User: The target is a putative phosphoglycerate mutase from Bacillales: MQITVIRHLPTEWNKKTWLQGRQDIELSQVSEGLLKGIAVNQKVLHKLAPFDLVLASTLQRTHQTANLYGYTYELEGLLDELDFGPFEGVPKKNLIEKYGEVWFENPRELVLGESLKNLEKRIVMFLDKYQKYTNILAFGHGSWIRAMISYANYGDINQMNKIEVVNNACITLSIET

The starting antibody Fv, numbered sequentially along each chain, is: VH: QVQLQESGPGLVKPSETLSLTCTVSGFIVSRFPWHWVRQAPGKGLEWLGVIFRALRTVYNTPFTSRLTISVDTSKNQFSLKLSSVTAADTAVYYCARGLWSSIEHWGQGTLVTVSS VL: EIVLTQSPDFQSVTPKEKVTITCRASQSDDNDLHWYQQKPDQSPKLLIKHASKLESGIPSRFSGSGSGTDFTLTINSLEAEDAATYYCQQSDGPYTTFGQGTKLEIK

The predicted pose of the binder on its target:
């Protein structure tokens, strides 16, 4: 199974460094520089095509991103961003100040709007649900993508916050089933 | 045709190292997590540990000081070493292929007896 | 660490009866529980994934249910070949835990 994931384009909350989670925030106005970034990624996607399935989360920022890339998609709740609970609408620095090294070294111990163990379970369920597909394109979210990379390589999500995934990142993983 | 086959000595002396190899066909060993599970006579299944694609190993807590799991990609094999064995380590040893949180393909098992 | 406790440890059963085996997890794992069958002198065989997803080739008389900490394996209309030991299994990240097993024997 090959999975290509794209982290949605920036929102106003990304610009303010505010955590979004399940809040259904729209994309910011797309700059000329971001359009060029999309075009670069589209060339990569054309080389990877055809995709057996194109997915987006239930949150509109992933739909708007998929539309800008020119893809139709199916909705998948398992792709939804980490529920940050009380930290939604709060600067990321406040979460880091509260949890410190646990956020970076042992995020599985944390419970926010959902437990990080539940985020891990959603990733396992996603991989099992789609294991029969050969080539998937998914429009998703930063914490979800970092967690998936950590899980696929290490068997848990504890390395997720040591991985960088910028807005509009295009990452391809090969995972055999 | 997919097969996992355990091999190694069937008899090991106390205080020595138990060493087993799992030969894999039909899957590329570097691309999946691999488990070792054992079963003492008349007892239940006991998970020993797993090795992941990034070569990260994770062992069941009682075995962390005695157990080593490793991969040989050139032979498409993975292996188990359990040091300082006692009669309590007498069991059928299974190698198995992991898929996500479940364990899907199992070898036929090999009995290892620890006796002087 | 997750501890899985199965009930009963042993049951003598009559063919065509409905059989229920339970597995209780020490921590909630959101239905990420699997069931295995082990017939005498054989390797374990995966029956059910994610509490209720029946594996290909497994007879429909087997079903699974449950969530949170309480899970059930059900055999509707038991057959003689179902005499085996049944194990539940969960993962806590990279760590794997098996229940102690439930042995079914046919009267």
């Amino acid at each position: 199974m090959q999975i290509t994931v794209i982290r949605h384009l920036p929102t106003e909350w990304n610009k303010k460094t505010w955590l979004q989670g399940r809040q259904d925030i729209e994309l910011s106005q797309v700059s000329e520089g971001l359009l060029k970034g999309i075009a670069v990624n589209q060339k990569v996607l054309h080389k990877l095509a055809p995709f057996d399935l194109v997915l987006a989360s239930t949150l509109q920022r992933t739909h708007q991103t998929a539309n800008l890339y020119g893809y139709t998609y199916e909705l998948e709740g398992l792709l939804d961003e980490l529920d940050f609970g009380p930290f939604e609408g709060v600067p990321k620095k406040n979460l880091i100040e509260k949890y410190g090294e646990v956020w970076f070294e042992n995020p599985r111990e944390l419970v926010l709007g959902e437990s990080l163990k539940n985020l891990e379970k959603r990733i396992v369920m996603f991989l099992d649900k789609y294991q029969k597909y050969t080539n998937i394109l998914a429009f998703g979210h930063g914490s979800w993508i970092r967690a998936m990379i950590s899980y696929a390589n290490y068997g848990d999500i504890n390395q997720m916050n040591k991985i960088e995934v910028v807005n509009n990142a295009c990452i391809t993983l090969s995972i055999e089933t | 045709q997919v097969q996992l086959q355990e091999s190694g000595p069937g008899l090991v002396k106390p205080s020595e190292t138990l060493s087993l190899t799992c030969t894999v066909s039909g899957f590329i060993v570097s691309r999946f997590p691999w488990h070792w599970v054992r079963q003492a006579p008349g007892k239940g299944l006991e998970w020993l540990g797993v090795i992941f694609r990034a070569l990260r190993t994770v062992y069941n807590t009682p075995f962390t000081s005695r157990l080593t799991i490793s991969v040989d990609t050139s032979k498409n094999q993975f292996s188990l070493k359990l040091s300082s064995v006692t009669a309590a380590d007498t069991a059928v040893y299974y190698c198995a292929r992991g898929l996500w949180s479940s364990i899907e393909h199992w070898g036929q098992g090999t009995l290892v007896t620890v006796s002087s | 660490e997750i501890v899985l406790t199965q009930s009963p440890d042993f049951q003598s059963v009559t063919p065509k009866e409905k059989v229920t085996i339970t597995c209780r997890a020490s921590q909630s794992d959101d239905n990420d529980l699997h069931w295995y069958q082990q017939k005498p002198d054989q390797s374990p065989k995966l029956l059910i994934k994610h509490a209720s997803k029946l594996e290909s080739g497994i007879p429909s008389r087997f079903s699974g249910s449950g969530s949170g900490t309480d899970f059930t394996l059900t055999i509707n209309s038991l057959e003689a070949e179902d005499a085996a030991t049944y194990y539940c299994q969960q993962s806590d990240g990279p760590y794997t835990t098996f229940g102690q097993g439930t042995k079914l024997e046919i009267k």

Advisor: All structures and binding effects here are computed predictions that only experiments could confirm.

User: Heavy R56 lies against target Y154, hydrogen-bonds to its backbone and forms a salt bridge with D156, while light D32 grazes target K121 and V124. Would heavy R56K/light D32Y count as affinity-maturing?

Advisor: No, predicted affinity erodes sharply, so the starting design remains the reference. No reliable binding pose emerges. Lysine keeps the charge but may not reproduce arginine's spread of hydrogen bonds, although this design cannot separate the two replacements.

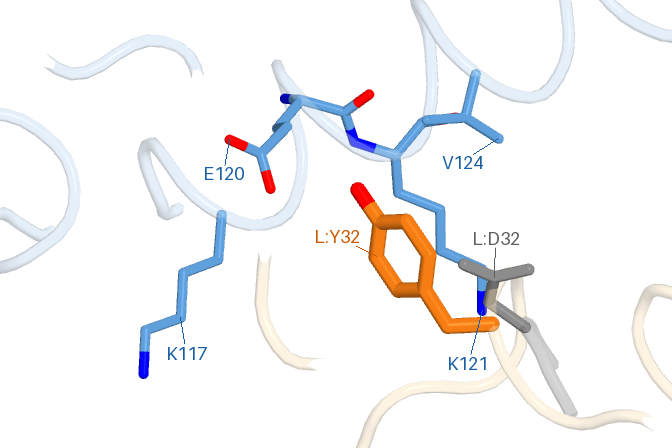
Light D32Y is overlaid on the reference pose near target K117, E120, K121 and V124, with the old side chain gray, the new one orange and target residues blue. Throughout, dashed lines are the polar contacts of just the one model drawn; the text counts only contacts that most of the models share.

User: Light G93 brushes target R108, E120, G155 and D156. Is light D32Q/G93E, which also changes the aspartate near target K121, going to bind worse?

Advisor: Yes, it is predicted to bind far worse, with no dependable pose. A glutamate may be crowded where glycine fits, or repelled by target E120 and D156, but D32Q could also contribute.

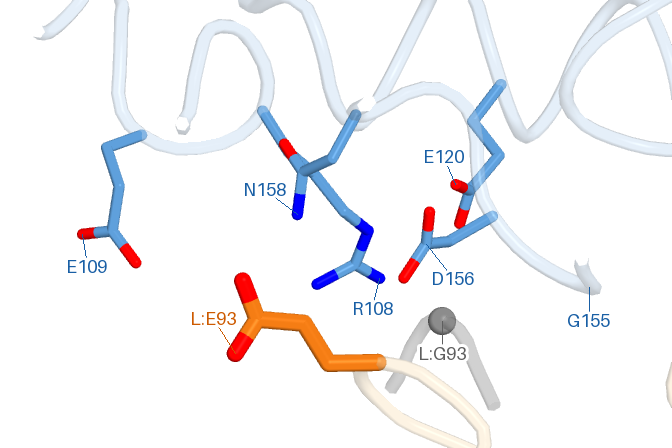
Light G93E is shown with target R108, E120, G155 and D156.

User: Light P94, in CDR-L3, rests against target D156. How should light P94T rank against the reference?

Advisor: Far below it in predicted binding. The antibody cannot be placed with confidence, so contacts offer no explanation. Threonine's branched side chain may fit this turn poorly or alter the loop's shape.

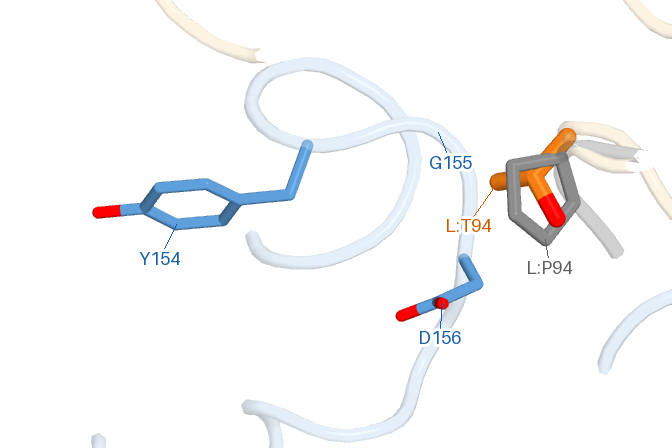
Light P94T is overlaid on the reference pose beside target Y154, G155 and D156.

User: Heavy R97N/light P94R changes that same proline and a CDR-H3 arginine that just reaches target T177. Is it predicted to strengthen or weaken binding?

Advisor: It is predicted to weaken it greatly, leaving no trustworthy pose. Together with P94T, this suggests limited room at light 94, though losing heavy R97 might separately unsettle CDR-H3.

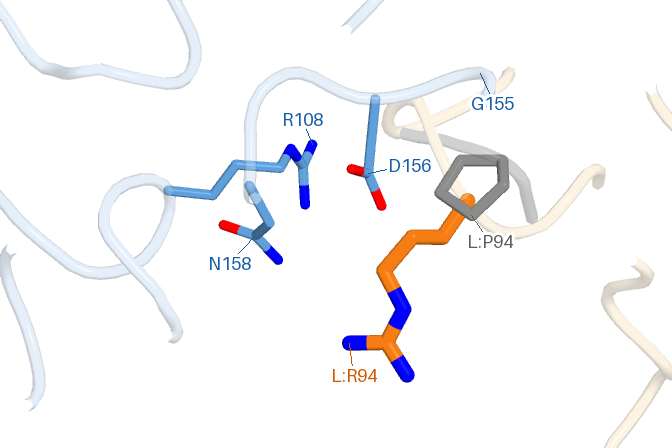
Light P94R is laid onto the reference pose near target R108, G155, D156 and N158.

User: Heavy F32 leans on target E176 and T177, and heavy R53 hydrogen-bonds to the backbone of target S174. Would heavy F32Y/R53N mature affinity?

Advisor: No, computed affinity falls steeply, and the pose is unresolved. Asparagine may be too short to reach the target backbone, or tyrosine's hydroxyl may crowd the end of the target chain.

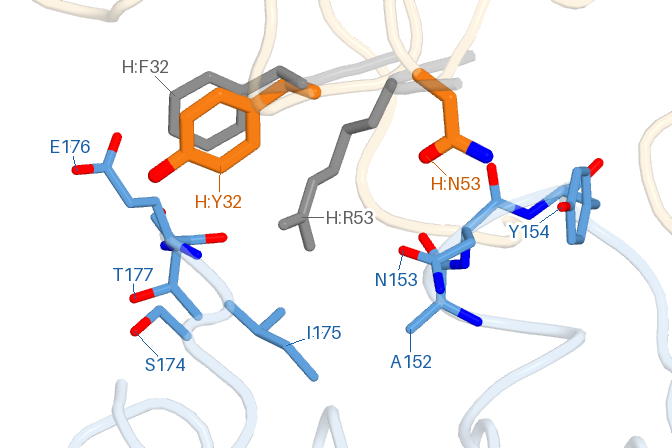
Heavy F32Y/R53N is overlaid on the reference pose with target N153, S174, E176 and T177.

User: Heavy W100 sits against target L127, D128, I175 and T177, while light D32 skims target K121 and V124. Will heavy W100F/light D32Y bind worse?

Advisor: No, it is predicted to bind better, and it becomes the reference. Heavy F100 keeps the tryptophan's partners and adds target Q131, while light Y32 settles against target K121. The smaller heavy-chain ring may fit this partly hydrophobic patch more neatly, and tyrosine can cover lysine's aliphatic stem, but neither replacement can be credited alone. D32Y is evidently tolerable here, which casts suspicion on heavy R56K in the first design.

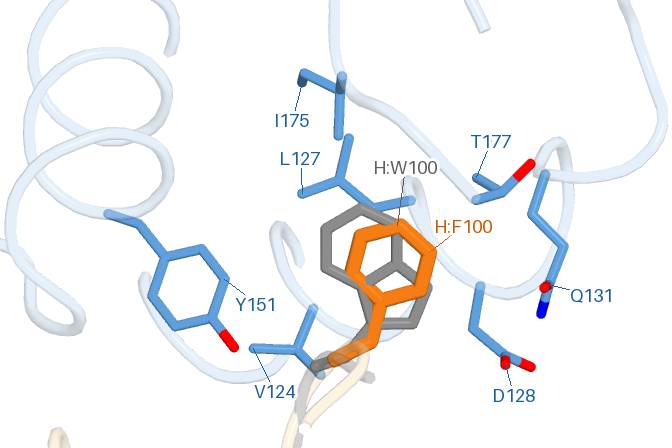
Heavy W100F is shown among target L127, D128, Q131, I175 and T177.

User: Light S91 makes no lasting contact with the target. Where should light S91Y rank against this new reference?

Advisor: Far below it in modelled binding, and no convincing pose is found. A plausible reading is that CDR-L3, with its present sequence, cannot accommodate a large ring.

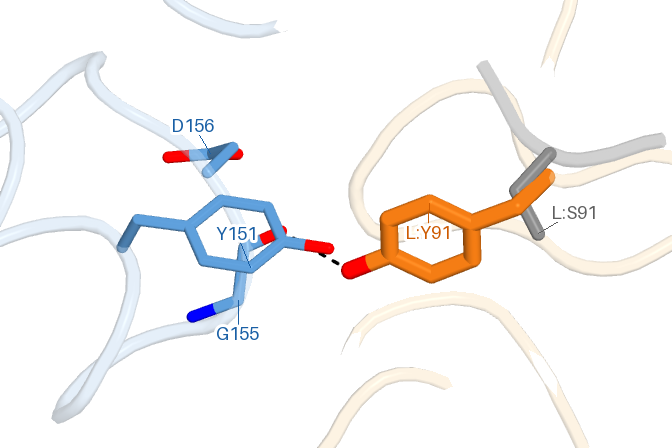
Light S91Y is shown with target Y151, G155 and D156.

User: Heavy R53K replaces the arginine bonded to the backbone of target S174. Should that strengthen or weaken binding?

Advisor: Neither; predicted binding stays about the same, and the reference keeps arginine. Lysine loses the hydrogen bond and only brushes target A152, N153 and S174, suggesting that this bond contributes little.

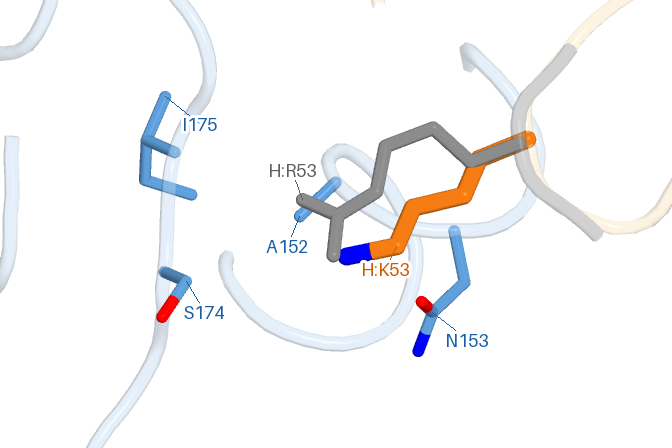
Heavy R53K appears beside target A152, N153, S174 and I175.

User: Light K49, a framework residue, forms a salt bridge with target D128, and light P94 still rests on target D156. Would light K49R/P94Q be affinity-maturing?

Advisor: No, it erodes predicted affinity. The pose shifts: light R49 trades the salt bridge for a hydrogen bond to target Q131 and sits near K132, while light Q94 bonds to target E120. Heavy F52 leaves target Y154 and G155, and heavy R56 approaches target R108. The new hydrogen bonds probably fail to repay the lost contacts and the closeness of like charges.

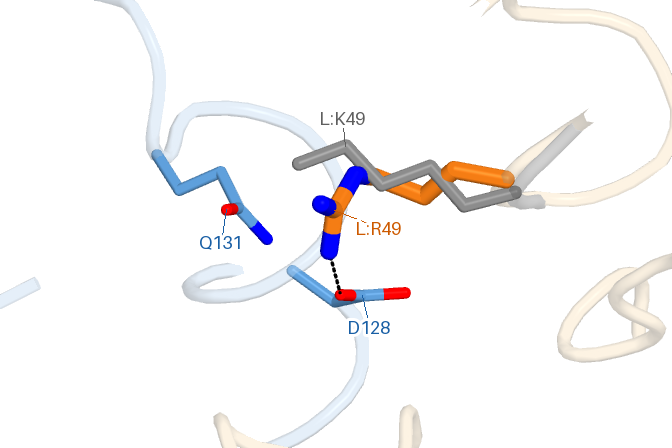
Light K49R is shown near target D128 and Q131, with the old binder laid onto the new pose.

User: Heavy R53K/R56M changes both CDR-H2 arginines, the first bonded to target S174 and the second engaging Y154 and D156. Is it going to bind worse?

Advisor: Yes, far worse by prediction, without a reliable pose. Since R53K alone is neutral, R56M is the likely cause. Methionine could lie against a tyrosine ring, but it supplies neither the salt bridge nor the hydrogen bond to the backbone.

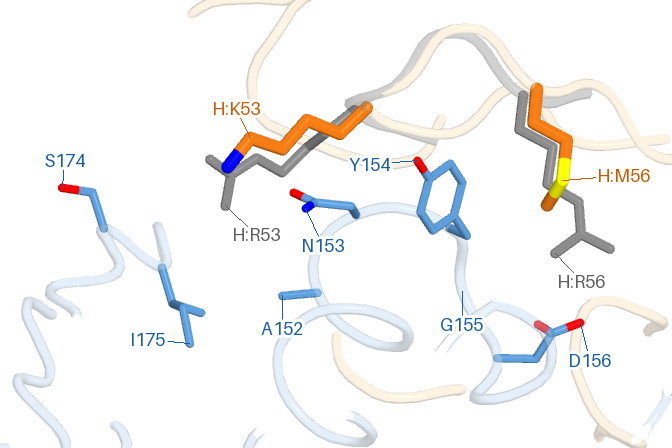
Heavy R53K/R56M is shown with target N153, Y154, D156 and S174.

User: Heavy F52 covers target Y154 and G155. How should heavy F52I rank?

Advisor: Level with the reference in predicted binding, so it is not carried forward. Isoleucine keeps only the G155 contact. Heavy R53 also loses its bond to target S174, heavy A54 its packing against Y154, and light P94 its contact with D156. These losses do not explain the unchanged result, though a smaller hydrophobic side chain may suffice here.

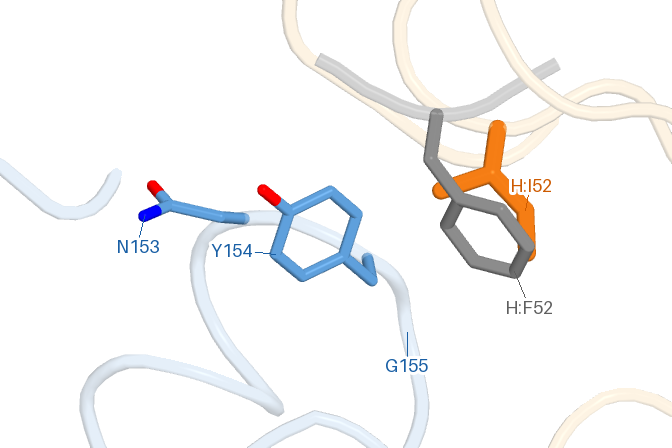
Heavy F52I appears next to target N153, Y154 and G155.

User: Light P94G removes the proline ring that meets target D156. Is it predicted to strengthen or weaken binding?

Advisor: It is predicted to strengthen it, and P94G joins the reference. Glycine merely grazes target G155, so new contacts do not account for the gain. Less bulk or a freer backbone may let CDR-L3 settle better, consistent with the poorer designs carrying threonine, arginine or glutamine here.

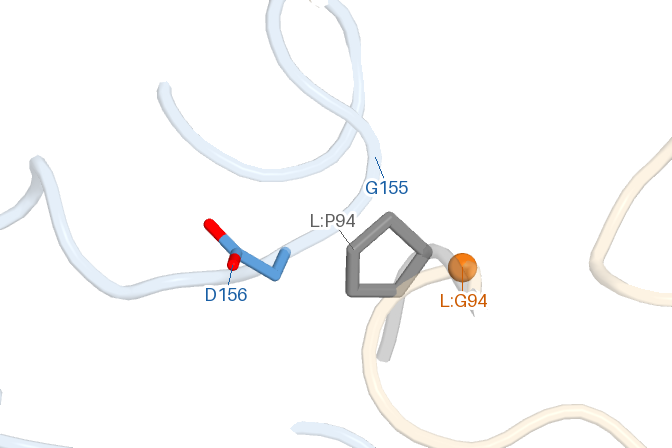
Light P94G is shown beside target G155 and D156.

User: Heavy S101 lightly contacts target V124 and Y151, while heavy R56 still holds target Y154 and D156. Would heavy R56Y/S101K mature affinity?

Advisor: No, expected affinity drops a long way, and no pose is dependable. Tyrosine cannot form the salt bridge, and every design replacing heavy R56 so far fares badly. A long lysine at heavy 101 may also crowd the target's helices.

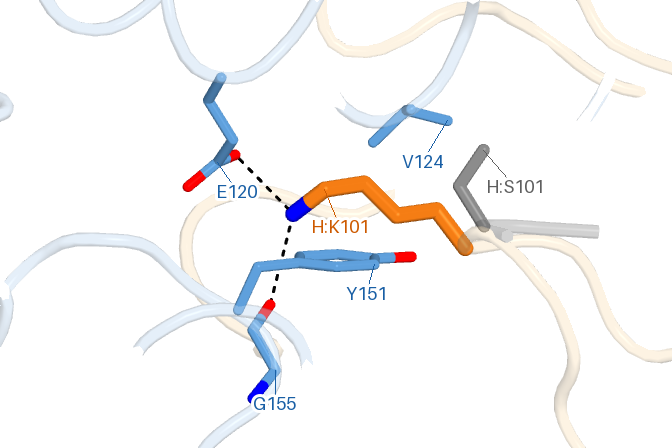
Heavy S101K is shown among target E120, V124, Y151 and G155.

User: Heavy F52 lies over target Y154 and G155, and heavy F100 meets target L127, D128, Q131, I175 and T177. Will heavy F52W/F100L bind worse?

Advisor: Yes, modelled binding is much worse, with no well-defined pose. Tryptophan may be too large where phenylalanine and isoleucine both fit, or leucine may fill the patch around target L127 less well than an aromatic ring. The two effects cannot be separated.

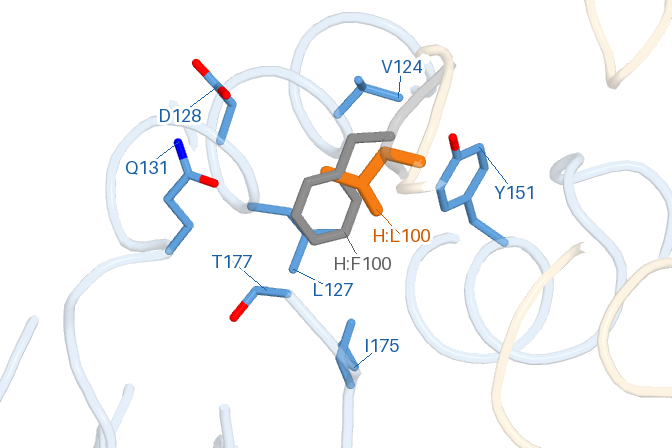
Heavy F100L appears with target L127, D128, Q131, I175 and T177.

User: Heavy L99 rests on target T177, and light D92 forms a salt bridge with target R108. How should heavy L99I/light D92I rank?

Advisor: Far below the reference in predicted binding. Heavy I99 still meets T177, but light I92 loses the salt bridge and hardly reaches R108. Heavy F100 gives up target D128 and Q131 for Y151, and light D30 leaves target K117. The lost charge pair is a plausible cause, although branching at heavy 99 could also disturb CDR-H3.

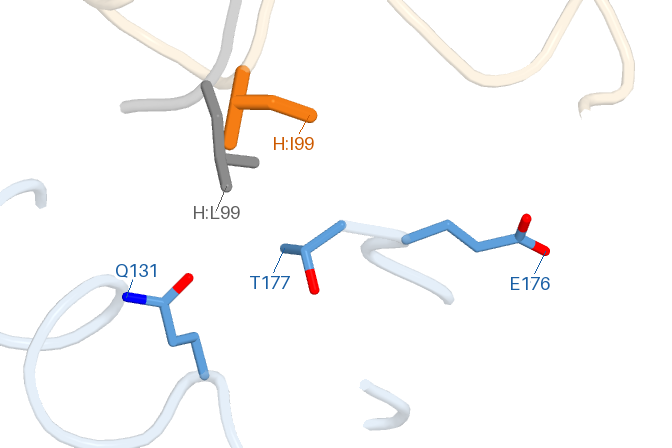
Heavy L99I is shown near target Q131, E176 and T177.

User: Light S91 still has no steady target partner. On the reference that now carries light G94, does light S91Y strengthen or weaken binding?

Advisor: Neither; predicted binding is about the same, so the reference keeps serine. Light Y91 lies against target Y151 and hydrogen-bonds to the backbone of G155. The backbone of heavy F100 gains a bond to target Y151, while light D30 loses target K117. Only P94G distinguishes this design from the earlier S91Y design, so glycine seems to make room for the ring, though the added contacts bring no clear gain.

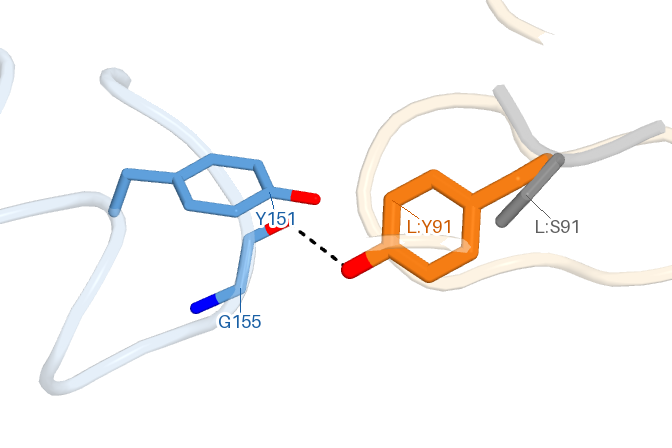
Light S91Y appears beside target Y151 and G155.

User: Heavy F32S/light S91Y pairs that replacement with removal of the ring lying against target E176 and T177. Would it be affinity-maturing?

Advisor: Yes, it is predicted to mature affinity, and both replacements enter the reference. Light Y91 repeats its contacts with target Y151 and G155. Heavy S32 only skims target E176, but heavy F27 now rests against that residue and heavy R97 bonds to its backbone, while heavy F100 leaves target T177. Because S91Y alone is neutral, the gain points to F32S, at least alongside Y91. The small serine probably lets neighbouring residues reach the target's tail.

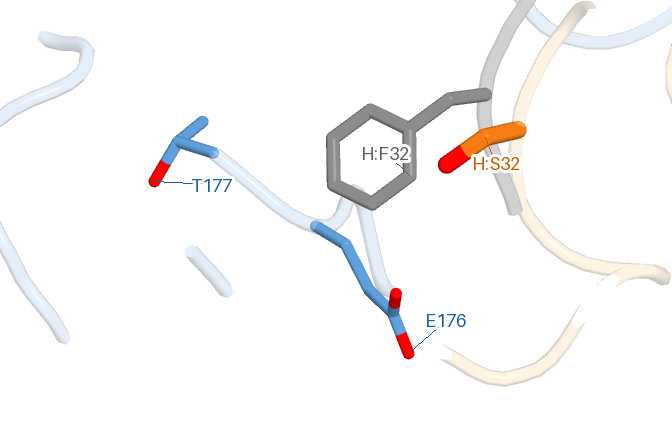
Heavy F32S is shown with target E176 and T177.

User: Which design is best overall?

Advisor: The one combining heavy F32S/W100F with light D32Y/S91Y/P94G. It is predicted to bind far better than the start, with a confidently modelled interface. Its sequence is: VH: QVQLQESGPGLVKPSETLSLTCTVSGFIVSRSPWHWVRQAPGKGLEWLGVIFRALRTVYNTPFTSRLTISVDTSKNQFSLKLSSVTAADTAVYYCARGLFSSIEHWGQGTLVTVSS VL: EIVLTQSPDFQSVTPKEKVTITCRASQSDDNYLHWYQQKPDQSPKLLIKHASKLESGIPSRFSGSGSGTDFTLTINSLEAEDAATYYCQQYDGGYTTFGQGTKLEIK

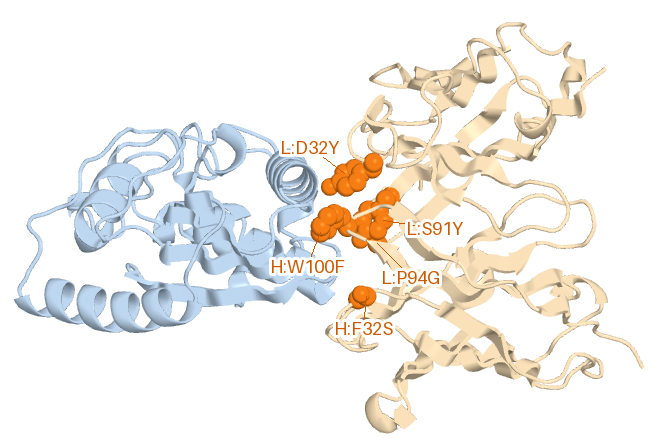
The whole final complex shows the target in pale blue, the binder in pale orange and the side chains that differ from the start as orange spheres.

User: What does this target want from a binder?

Advisor: The predictions favor an aromatic ring at heavy 100 against target L127, D128 and I175, with charge pairs around it: heavy R56 with target D156, light D92 with target R108, and light K49 and K53 with target D128. Heavy 52 accepts phenylalanine or isoleucine over target G155, and heavy 53 accepts arginine or lysine. Light Y32, favored together with heavy F100, ends up bonding to target E120 and lying against V124.

Small residues are favored at two positions. Glycine at light 94 helps by itself and appears to let light Y91 reach target Y151 and G155. In that setting, serine at heavy 32 seems to open the way to target E176.

The predictions argue against larger side chains at light 94, tyrosine at light 91 while proline remains at 94, and replacing heavy R56. Removing the charge at light 92, or adding bulk at light 93, heavy 52 or heavy 101, also looks risky, although that evidence comes only from paired replacements.